Antibody variants against a Perkinsus olseni protein

How does an antibody grip a surface where greasy leucines lie among charged lysines and carboxylates? Hydrocarbon favors burial, while charges resist losing their water. That is the problem at this site, made of helices and a loop, on the immunoglobulin super DCC subclass member from Perkinsus olseni.

Target sequence: MYFFVNALVIALVAANNACNDVDKNTINGQLFPGYLWHCSKDALLAPKKLIPKCLEEGCGLTDKCAQCFGDFGQCGLSCVEQCLVKPSDPACKACMDKNNCNAPLLTCTGLSQIMPAPTKVSMQCK

Starting antibody Fv: VH: QVQLVQSGAEVKKPGASVKVSCKAFGYTFTTGSMHWVRQAPGQGLEWVGWISTEYGATNYAQKFQGRVTMTRDTSISTAYMELSRLRSDDTAVYYCARDDEDLVAFDIWGQGTMVTVSS VL: DIQMTQSPSSVSASVGDRVTIACRASESSIYPLNWYQQRPGKAPQLLIYAADTLHSGVPSRFSGSGSGTDFTLTINSLQPEDFATYYCQQGNGTRFTFGGGTKLEIK

Modelled complex:
């Protein structure tokens, strides 16, 4: 019984430090938070599949790195009401933390801190 | 067998409301989203809106905003569409359709529910 | 909202013919372009998803192509069971649109 539960937990934490230095430079760019917001709006019905596609096409992220943001967006579906229109609202961060969305993103990407919340959408990643 | 089964035909007067149900069988209801699409007699397909079956979030076509409400009951794997202030040009077959998360397409459709609005 | 322009609105063709149906979106989107077939008196059925990928059980005489805003459905060697109405469909993440449909009639 507990081995099955442990295996399930391990499988759910599939990626660790998946973003390389080029990926991280892109993610730390000024426009990335606003572009991620753009991707999240466009991918609302299938964030796990469509956010990675959007980030790969627009940002050039590697597949494993982009998938971290797909998982992040999928988790964020519980917080659409707080986050979709104004991701900089403190209610958005509070909801994302309550649903444990932010910590797994750090583990998956290898980032030391979460990107700042955007105040405006960007149609460009860089 | 994966299928969506809708409630039966409805006849309504102008100004009334109608609530159509769509029950899912053979798959996990909370995976994906449920769309509603209507088709007036002799006309094309018209998208009405969607609901996230897991979270209940909705979006509606602009022309239905304020008249349509989509809900679901996960305990019985059923989605609902309610259209209020009916008028004769709401006469149509109303379909529910699953948007599959992997295909990202409407891969399973209900049989349709005819809603007739007449004086 | 994305506007979907589908042409022609109808086409009459013989068994064995090649038929091409066009779909144009007013803007591009990361949501994939999908094609549906609706036989008379029936609910629509998924035919092609992601612009060019045949849904399970769809005969290889059907193909899809295109990207961005311009998409095409092609039926090679038309069969009697192919007379139906065909719809393209796309969205912009929150709202969705069908093309006006193309009614395929067999001569």
């Amino acid at each position: 019984m507990y081995f099955f539960v442990n295996a399930l937990v391990i499988a759910l934490v599939a990626a660790n430090n998946a973003c390389n230095d080029v990926d991280k430079n892109t993610i730390n760019g000024q426009l990335f938070p606003g572009y991620l917001w753009h991707c999240s709006k466009d991918a609302l019905l299938a964030p796990k599949k469509l956010i990675p596609k959007c980030l790969e096409e627009g940002c050039g992220l590697t597949d494993k790195c982009a998938q971290c943001f797909g998982d992040f967006g999928q988790c964020g579906l519980s917080c659409v009401e707080q986050c979709l229109v104004k991701p900089s609202d403190p209610a958005c961060k509070a909801c994302m933390d309550k649903n444990n969305c932010n910590a797994p993103l750090l583990t998956c990407t290898g980032l030391s801190q979460i990107m700042p919340a955007p105040t405006k959408v960007s149609m460009q990643c860089k | 067998q994966v299928q969506l089964v809708q409630s039966g035909a409805e006849v309504k007067k102008p100004g009334a409301s109608v609530k159509v149900s769509c029950k899912a069988f053979g798959y996990t209801f909370t995976t994906g989203s449920m769309h509603w699409v209507r088709q007036a007699p002799g006309q094309g397909l018209e998208w009405v809106g969607w609901i996230s079956t897991e979270y209940g979030a909705t979006n509606y076509a602009q022309k239905f905003q304020g008249r349509v409400t989509m809900t679901r009951d996960t305990s019985i794997s059923t989605a609902y569409m309610e259209l209020s202030r009916l008028r004769s040009d709401d006469t149509a077959v109303y379909y529910c359709a699953r948007d599959d998360e992997d295909l990202v397409a409407f891969d399973i459709w209900g049989q349709g529910t005819m809603v007739t609005v007449s004086s | 909202d994305i506007q979907m322009t589908q042409s022609p609105s109808s086409v009459s063709a013989s068994v064995g013919d090649r038929v091409t149906i066009a779909c144009r979106a007013s803007e591009s989107s990361i949501y994939p372009l999908n094609w549906y077939q609706q036989r008379p008196g029936k609910a629509p059925q998924l035919l092609i998803y992601a612009a060019d990928t045949l849904h399970s059980g769809v005969p290889s005489r059907f193909s899809g192509s295109g990207s961005g805003t311009d998409f095409t459905l092609t039926i090679n060697s038309l069969q009697p069971e192919d007379f139906a109405t065909y719809y393209c469909q796309q969205g912009n993440g929150t709202r969705f649109t069908f093309g006006g449909g193309t009614k395929l009639e067999i001569k």

All structures here are computed models, and all outcomes are predictions, not measurements. H: and L: mark the binder's heavy and light chains, each numbered sequentially; target residues have no prefix. Each variant is built on the current lead, the best design so far, which at first is the starting Fv.

1. H:W50 in CDR-H2 rests on L45, and H:V104 in CDR-H3 on K49. Is the H:W50E, H:V104W variant predicted to bind worse? Result: Yes, far worse. The model finds no reliable placement for the antibody. A charge beside leucine or crowding by the new tryptophan could be responsible.

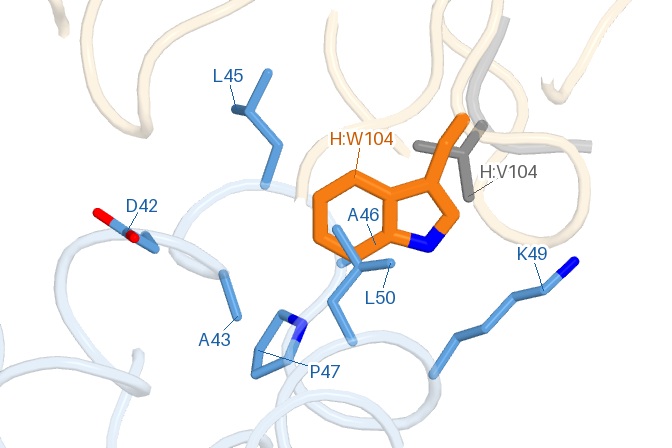
H:V104W laid onto the earlier pose near A46, K49 and L50, with the old side chain gray, the new one orange and target residues blue. Each close-up shows one of several predicted models, with close polar atoms joined by dashes; only those that persist from model to model count as bonds in the text.

2. H:W50Y puts a smaller aromatic in place of the tryptophan on L45. Might we expect poorer binding? Result: No; binding should be similar, and the current lead stays. Tyrosine still meets L45, though L:I30 loses its packing on L50. Either ring apparently serves here.

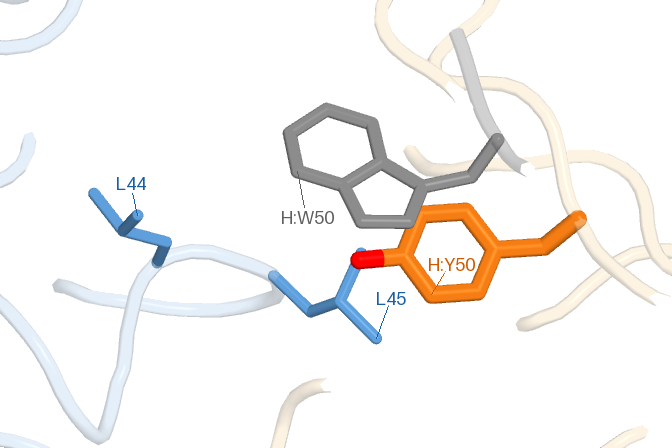
H:W50Y beside target L44 and L45.

3. H:D102 in CDR-H3 makes a backbone hydrogen bond with K49. Is predicted binding better after H:D102W, or not? Result: Not. It is far worse, and no dependable complex emerges. Even with a backbone bond, the side chain can matter: aspartate may complement the lysine's charge, or tryptophan may not fit.

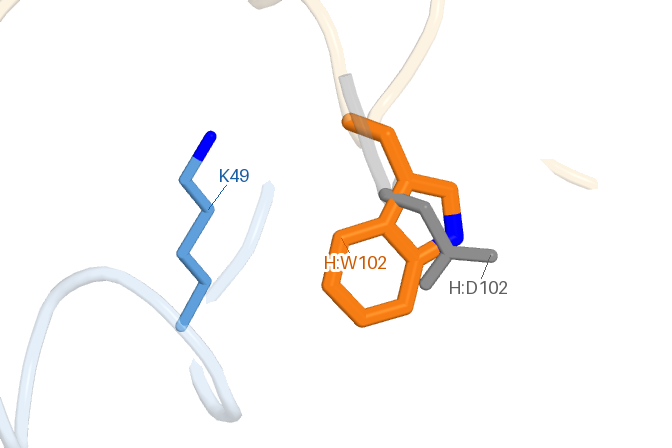
H:D102W beside target K49.

4. L:I30 in CDR-L1 lies against D42, A43, L50 and C54, with a backbone hydrogen bond to K53. Which better describes L:I30Q in the model, a stronger binder or a weaker one? Result: A far weaker one. Its position on the target is uncertain. A polar amide probably suits this partly nonpolar patch poorly.

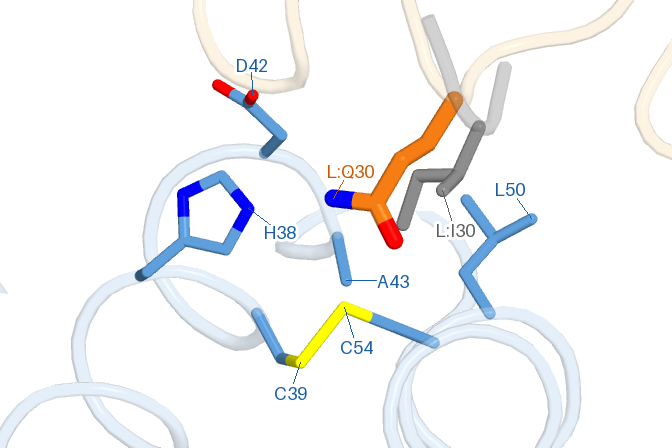
L:I30Q among target D42, A43, L50 and C54.

5. H:D99 in CDR-H3 only grazes L45. Is H:D99F predicted to be worse at binding than the current lead? Result: No, it is far better, and becomes the current lead. Phenylalanine packs against L45, and L:T94 gains contact with L44. The likely benefit is that a longer side chain covers leucine surface that the short, charged aspartate hardly reaches.

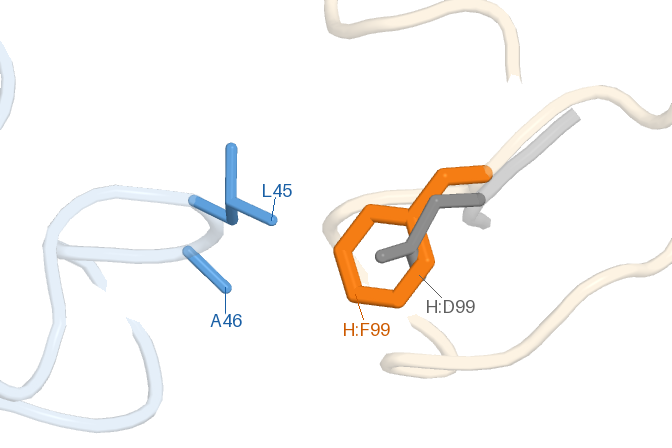
H:D99F beside target L45 and A46.

6. H:Y55 in CDR-H2 lies on L77 and S78, hydrogen bonding to the latter, while H:E101 in CDR-H3 hydrogen bonds to Q74. Would H:Y55H with H:E101W be a gain or a loss? Result: A predicted loss. Histidine bonds to the backbone of L77; tryptophan bonds to that of L45 and leans on Q74 and L77. These contacts may not repay the lost tyrosine packing, though neither change is tested alone.

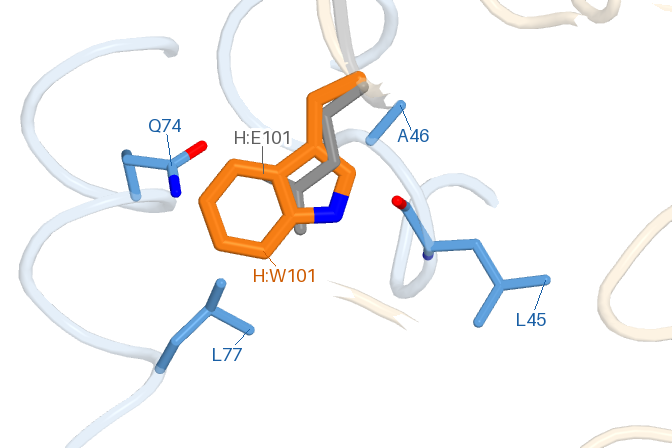
H:E101W near target L45, Q74 and L77.

7. H:F99 covers L45, and H:E101 bonds to Q74. Is the H:F99E, H:E101P variant going to bind worse? Result: Yes, far worse by prediction. No convincing binding arrangement appears. This lead may depend on the ring's packing or on a loop shape that proline restricts.

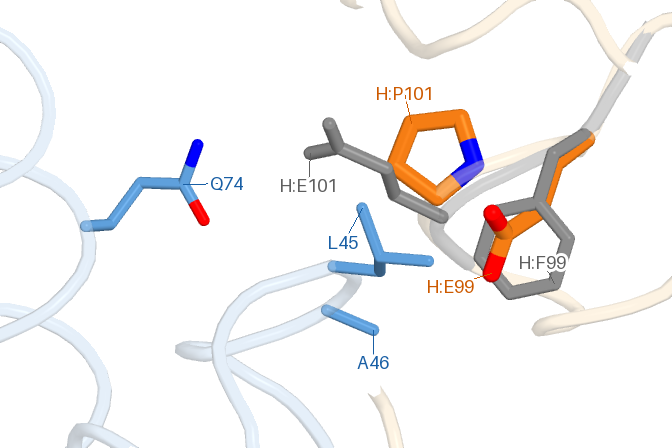
H:F99E and H:E101P laid onto the earlier pose near target L45, A46 and Q74.

8. L:Y31 in CDR-L1 contacts L45 and L50, while H:E101 bonds to Q74. Might H:E101Y with L:Y31L be expected to bind more poorly? Result: Yes, much poorer binding is expected. The model cannot place this variant with confidence. Leucine's lack of a polar group or the added bulk in CDR-H3 could be at fault.

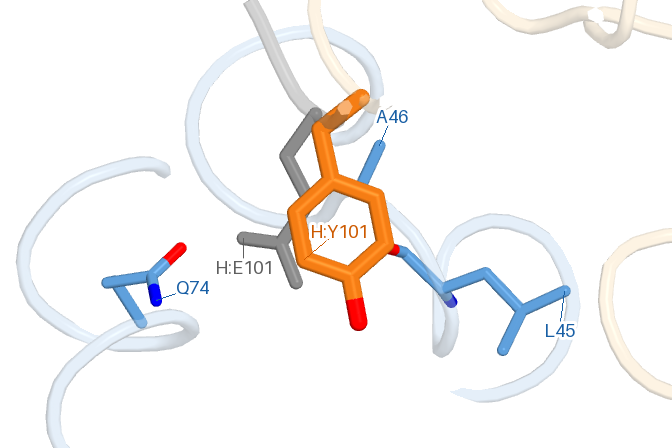
H:E101Y near target L45, A46 and Q74.

9. H:Y55 holds L77 and S78, and L:I30 now sits against L50, K53 and C54. Is modelled binding better after H:Y55N with L:I30M, or not? Result: Not. It is far worse. Asparagine scarcely reaches L77 and S78, while methionine meets C39, D42 and C54 without the backbone bond to K53. Disturbing both patches together plausibly explains the large drop.

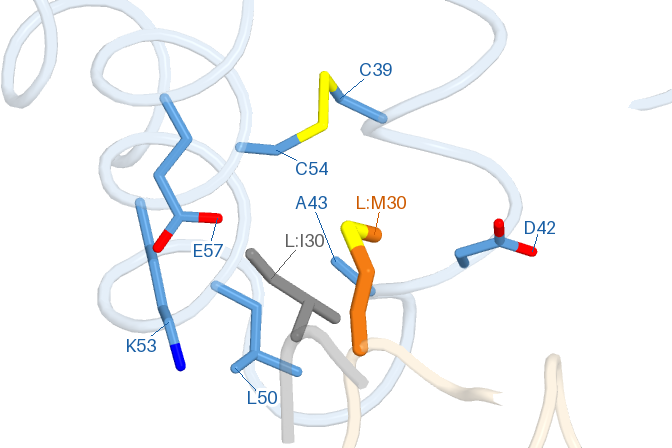
L:I30M among target C39, D42, K53 and C54.

10. H:A57 in CDR-H2 has no lasting target contact, and L:T94 in CDR-L3 rests on L44. Do H:A57L and L:T94L make a stronger predicted binder or a weaker one? Result: A stronger one, and both are carried forward. H:L57 reaches V80, L:L94 stays on L44, and L:I30 picks up A43, although H:Y55 loses its bond to S78. The new hydrophobic contact with V80 may help, but the credit belongs to the pair.

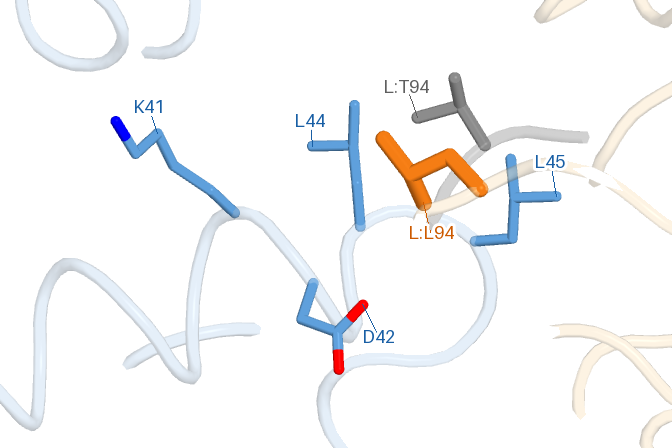
L:T94L near target K41, L44 and L45.

11. H:S52 in CDR-H2 makes no consistent contact, while L:Y31 now touches L50 and hydrogen bonds to the D42 backbone. Is the H:S52M, L:Y31N variant worse at binding? Result: No, it is predicted to be better, and becomes the current lead. Methionine lies across L44 and L45, and asparagine keeps the D42 bond. H:S33 gains L45 and H:Y55 regains its S78 bond, while L:I30 leaves A43. Together the changes seem to enclose the target's loop more fully while preserving a polar contact.

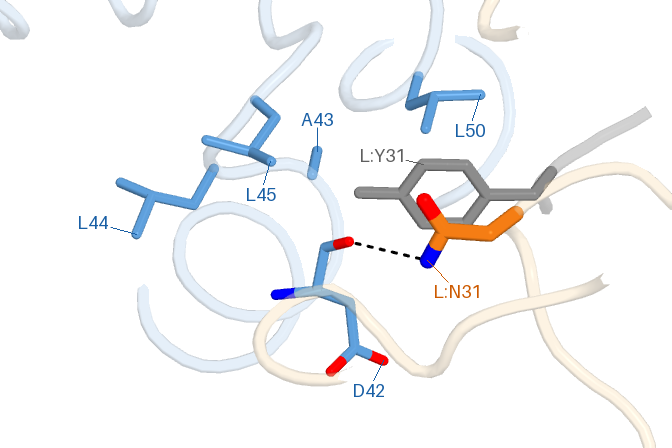
L:Y31N near target D42, L45 and L50.

12. H:S33 in CDR-H1 sits against L45, and L:L94 now only brushes L44. Would H:S33T with L:L94T be a computed gain or loss? Result: Neither one, so the current lead stands. H:T33 keeps L45, and L:T94 skims K41 and L44. H:M52 slips off L45 and H:Y55 loses its S78 bond, apparently at little net cost.

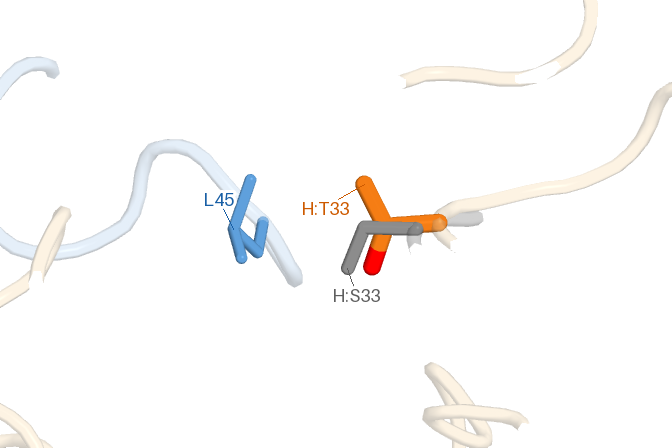
H:S33T beside target L45.

13. L:F96 in CDR-L3 presses on L45. Is L:F96M going to bind worse? Result: No, about equally in the model, and it is not adopted. Methionine hardly meets L45, H:S33 and H:M52 lose their packing there, and the H:Y55 bond to S78 goes. The contacts do not explain why the outcome holds level.

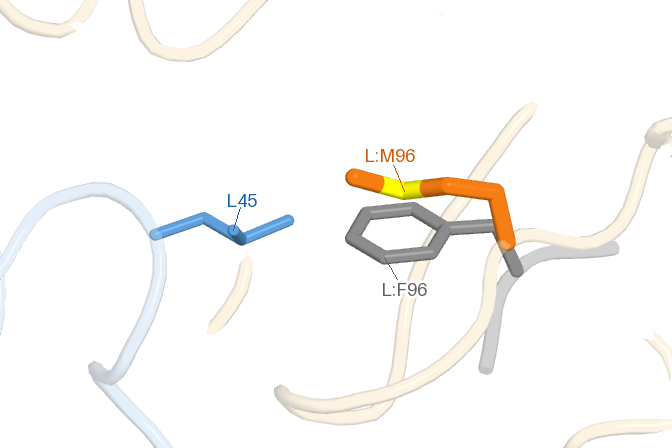
L:F96M beside target L45.

14. H:Y55 covers L77 and bonds to S78, while L:I30 contacts D42, K53 and C54. Might H:Y55L with L:I30N bind more poorly? Result: Yes, poorer binding is expected. Leucine retains only L77. Asparagine makes glancing contacts around its patch, and the backbone bond to K53 is gone. Looser packing at either position could account for the loss.

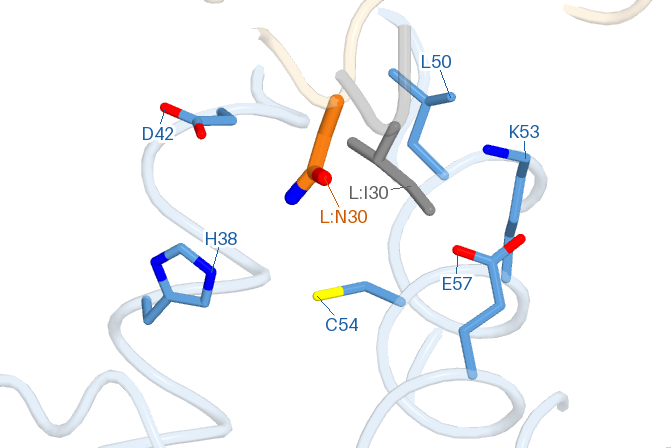
L:I30N among target H38, D42, L50, K53 and C54.

15. H:F99 still covers L45, but H:E101 now only skims L45, A46, K49 and Q74. On this lead, is predicted binding better after H:F99E with H:E101P, or not? Result: Not better; about unchanged, and the current lead stays. Glutamate packs against L45, presumably through its methylenes, proline makes only light contact, and L:P32 gains L50. The same pair is very costly in variant 7, so the changes adopted since then probably supply compensating support.

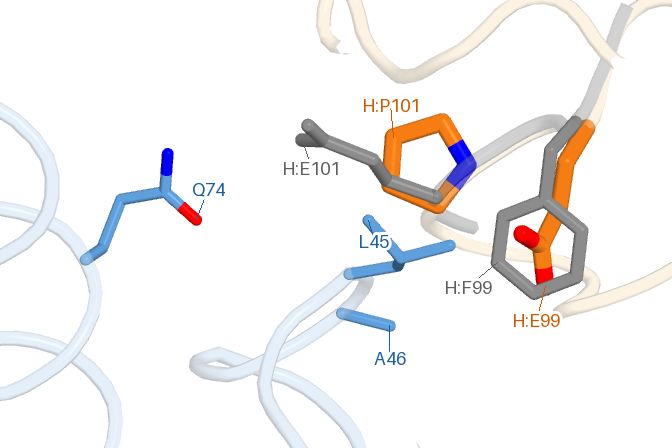
H:F99E and H:E101P near target L45, A46 and Q74.

16. H:S33 meets L45, and H:E101 lies loosely against the target. Which describes H:S33M with H:E101T, a stronger binder or a weaker one? Result: A far weaker one, by prediction. Methionine still meets L45 and threonine touches lightly, but H:M52 loses L45, H:V104 loses L50, and H:Y55 loses its S78 bond. Methionine may crowd its neighbors, although some of these losses are harmless in variant 12 and H:E101T may share the blame.

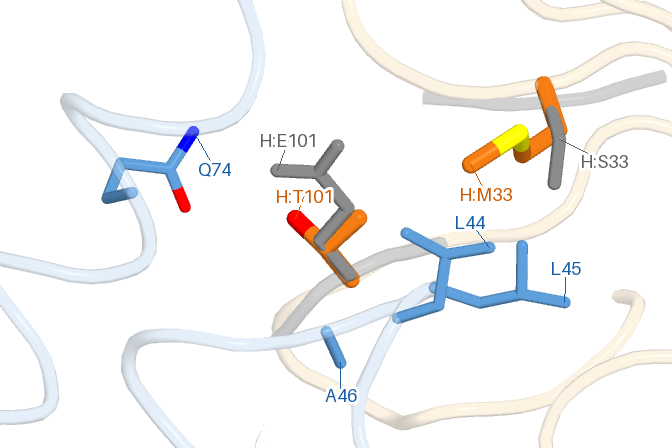
H:S33M and H:E101T near target L44, L45, A46 and Q74.

17. L:I30 rests on D42, K53 and C54, with its backbone bond to K53. Is L:I30L worse at binding than the current lead? Result: No, it is computed to be equivalent, and is not adopted. Leucine keeps those contacts and adds A43 and L50, while H:Y55 loses its S78 bond. Either branched hydrocarbon seems to fit.

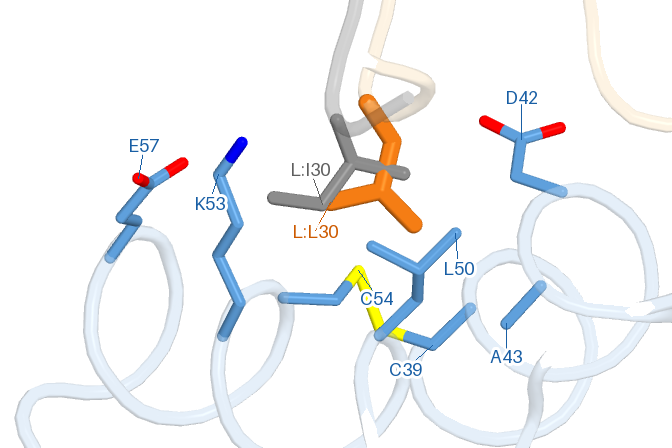
L:I30L among target D42, A43, L50, K53 and C54.

The best design overall is variant 11, carrying H:S52M, H:A57L, H:D99F, L:Y31N and L:T94L. Its interface is confidently modelled, and it is predicted to bind far better than the start.

Final sequence: VH: QVQLVQSGAEVKKPGASVKVSCKAFGYTFTTGSMHWVRQAPGQGLEWVGWIMTEYGLTNYAQKFQGRVTMTRDTSISTAYMELSRLRSDDTAVYYCARFDEDLVAFDIWGQGTMVTVSS VL: DIQMTQSPSSVSASVGDRVTIACRASESSINPLNWYQQRPGKAPQLLIYAADTLHSGVPSRFSGSGSGTDFTLTINSLQPEDFATYYCQQGNGLRFTFGGGTKLEIK

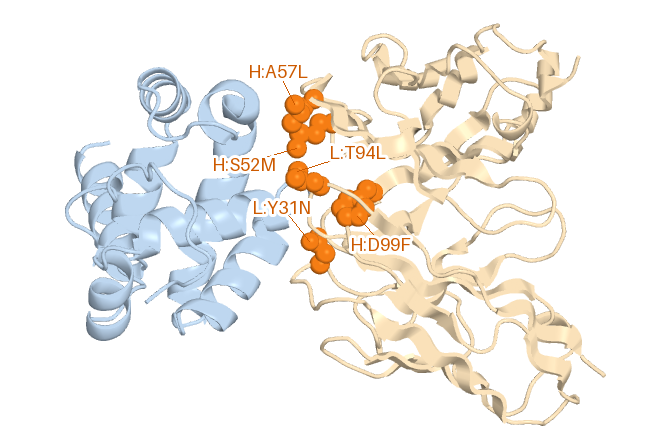
The whole final complex, with the target pale blue, the binder pale orange and side chains that differ from the start as orange spheres.

What, then, does this target want? The predictions favor a largely hydrophobic enclosure for its loop leucines: H:W50 and H:M52 over L44 and L45, with H:F99, L:F96 and a small residue at H:33 also against L45. Tyrosine serves at H:50 and methionine at L:96. On the helices, they favor tyrosine at H:55 against L77 and S78, leucine at H:57 against V80, and isoleucine or leucine at L:30, with its backbone bond to K53. The best design also keeps H:D102, a compact H:V104 against A46, K49 and L50, and a hydrogen-bonding side chain at L:31 for the D42 backbone.

The predictions disfavor glutamine at L:30, tryptophan at H:102 and, in the starting setting, aspartate at H:99. Paired changes also caution against charge at H:50, bulk at H:33, H:101 or H:104, and replacing H:Y55, though none of these is isolated. Tolerance depends on the rest of the interface, so a change predicted to be harmless in one design needs checking again in another.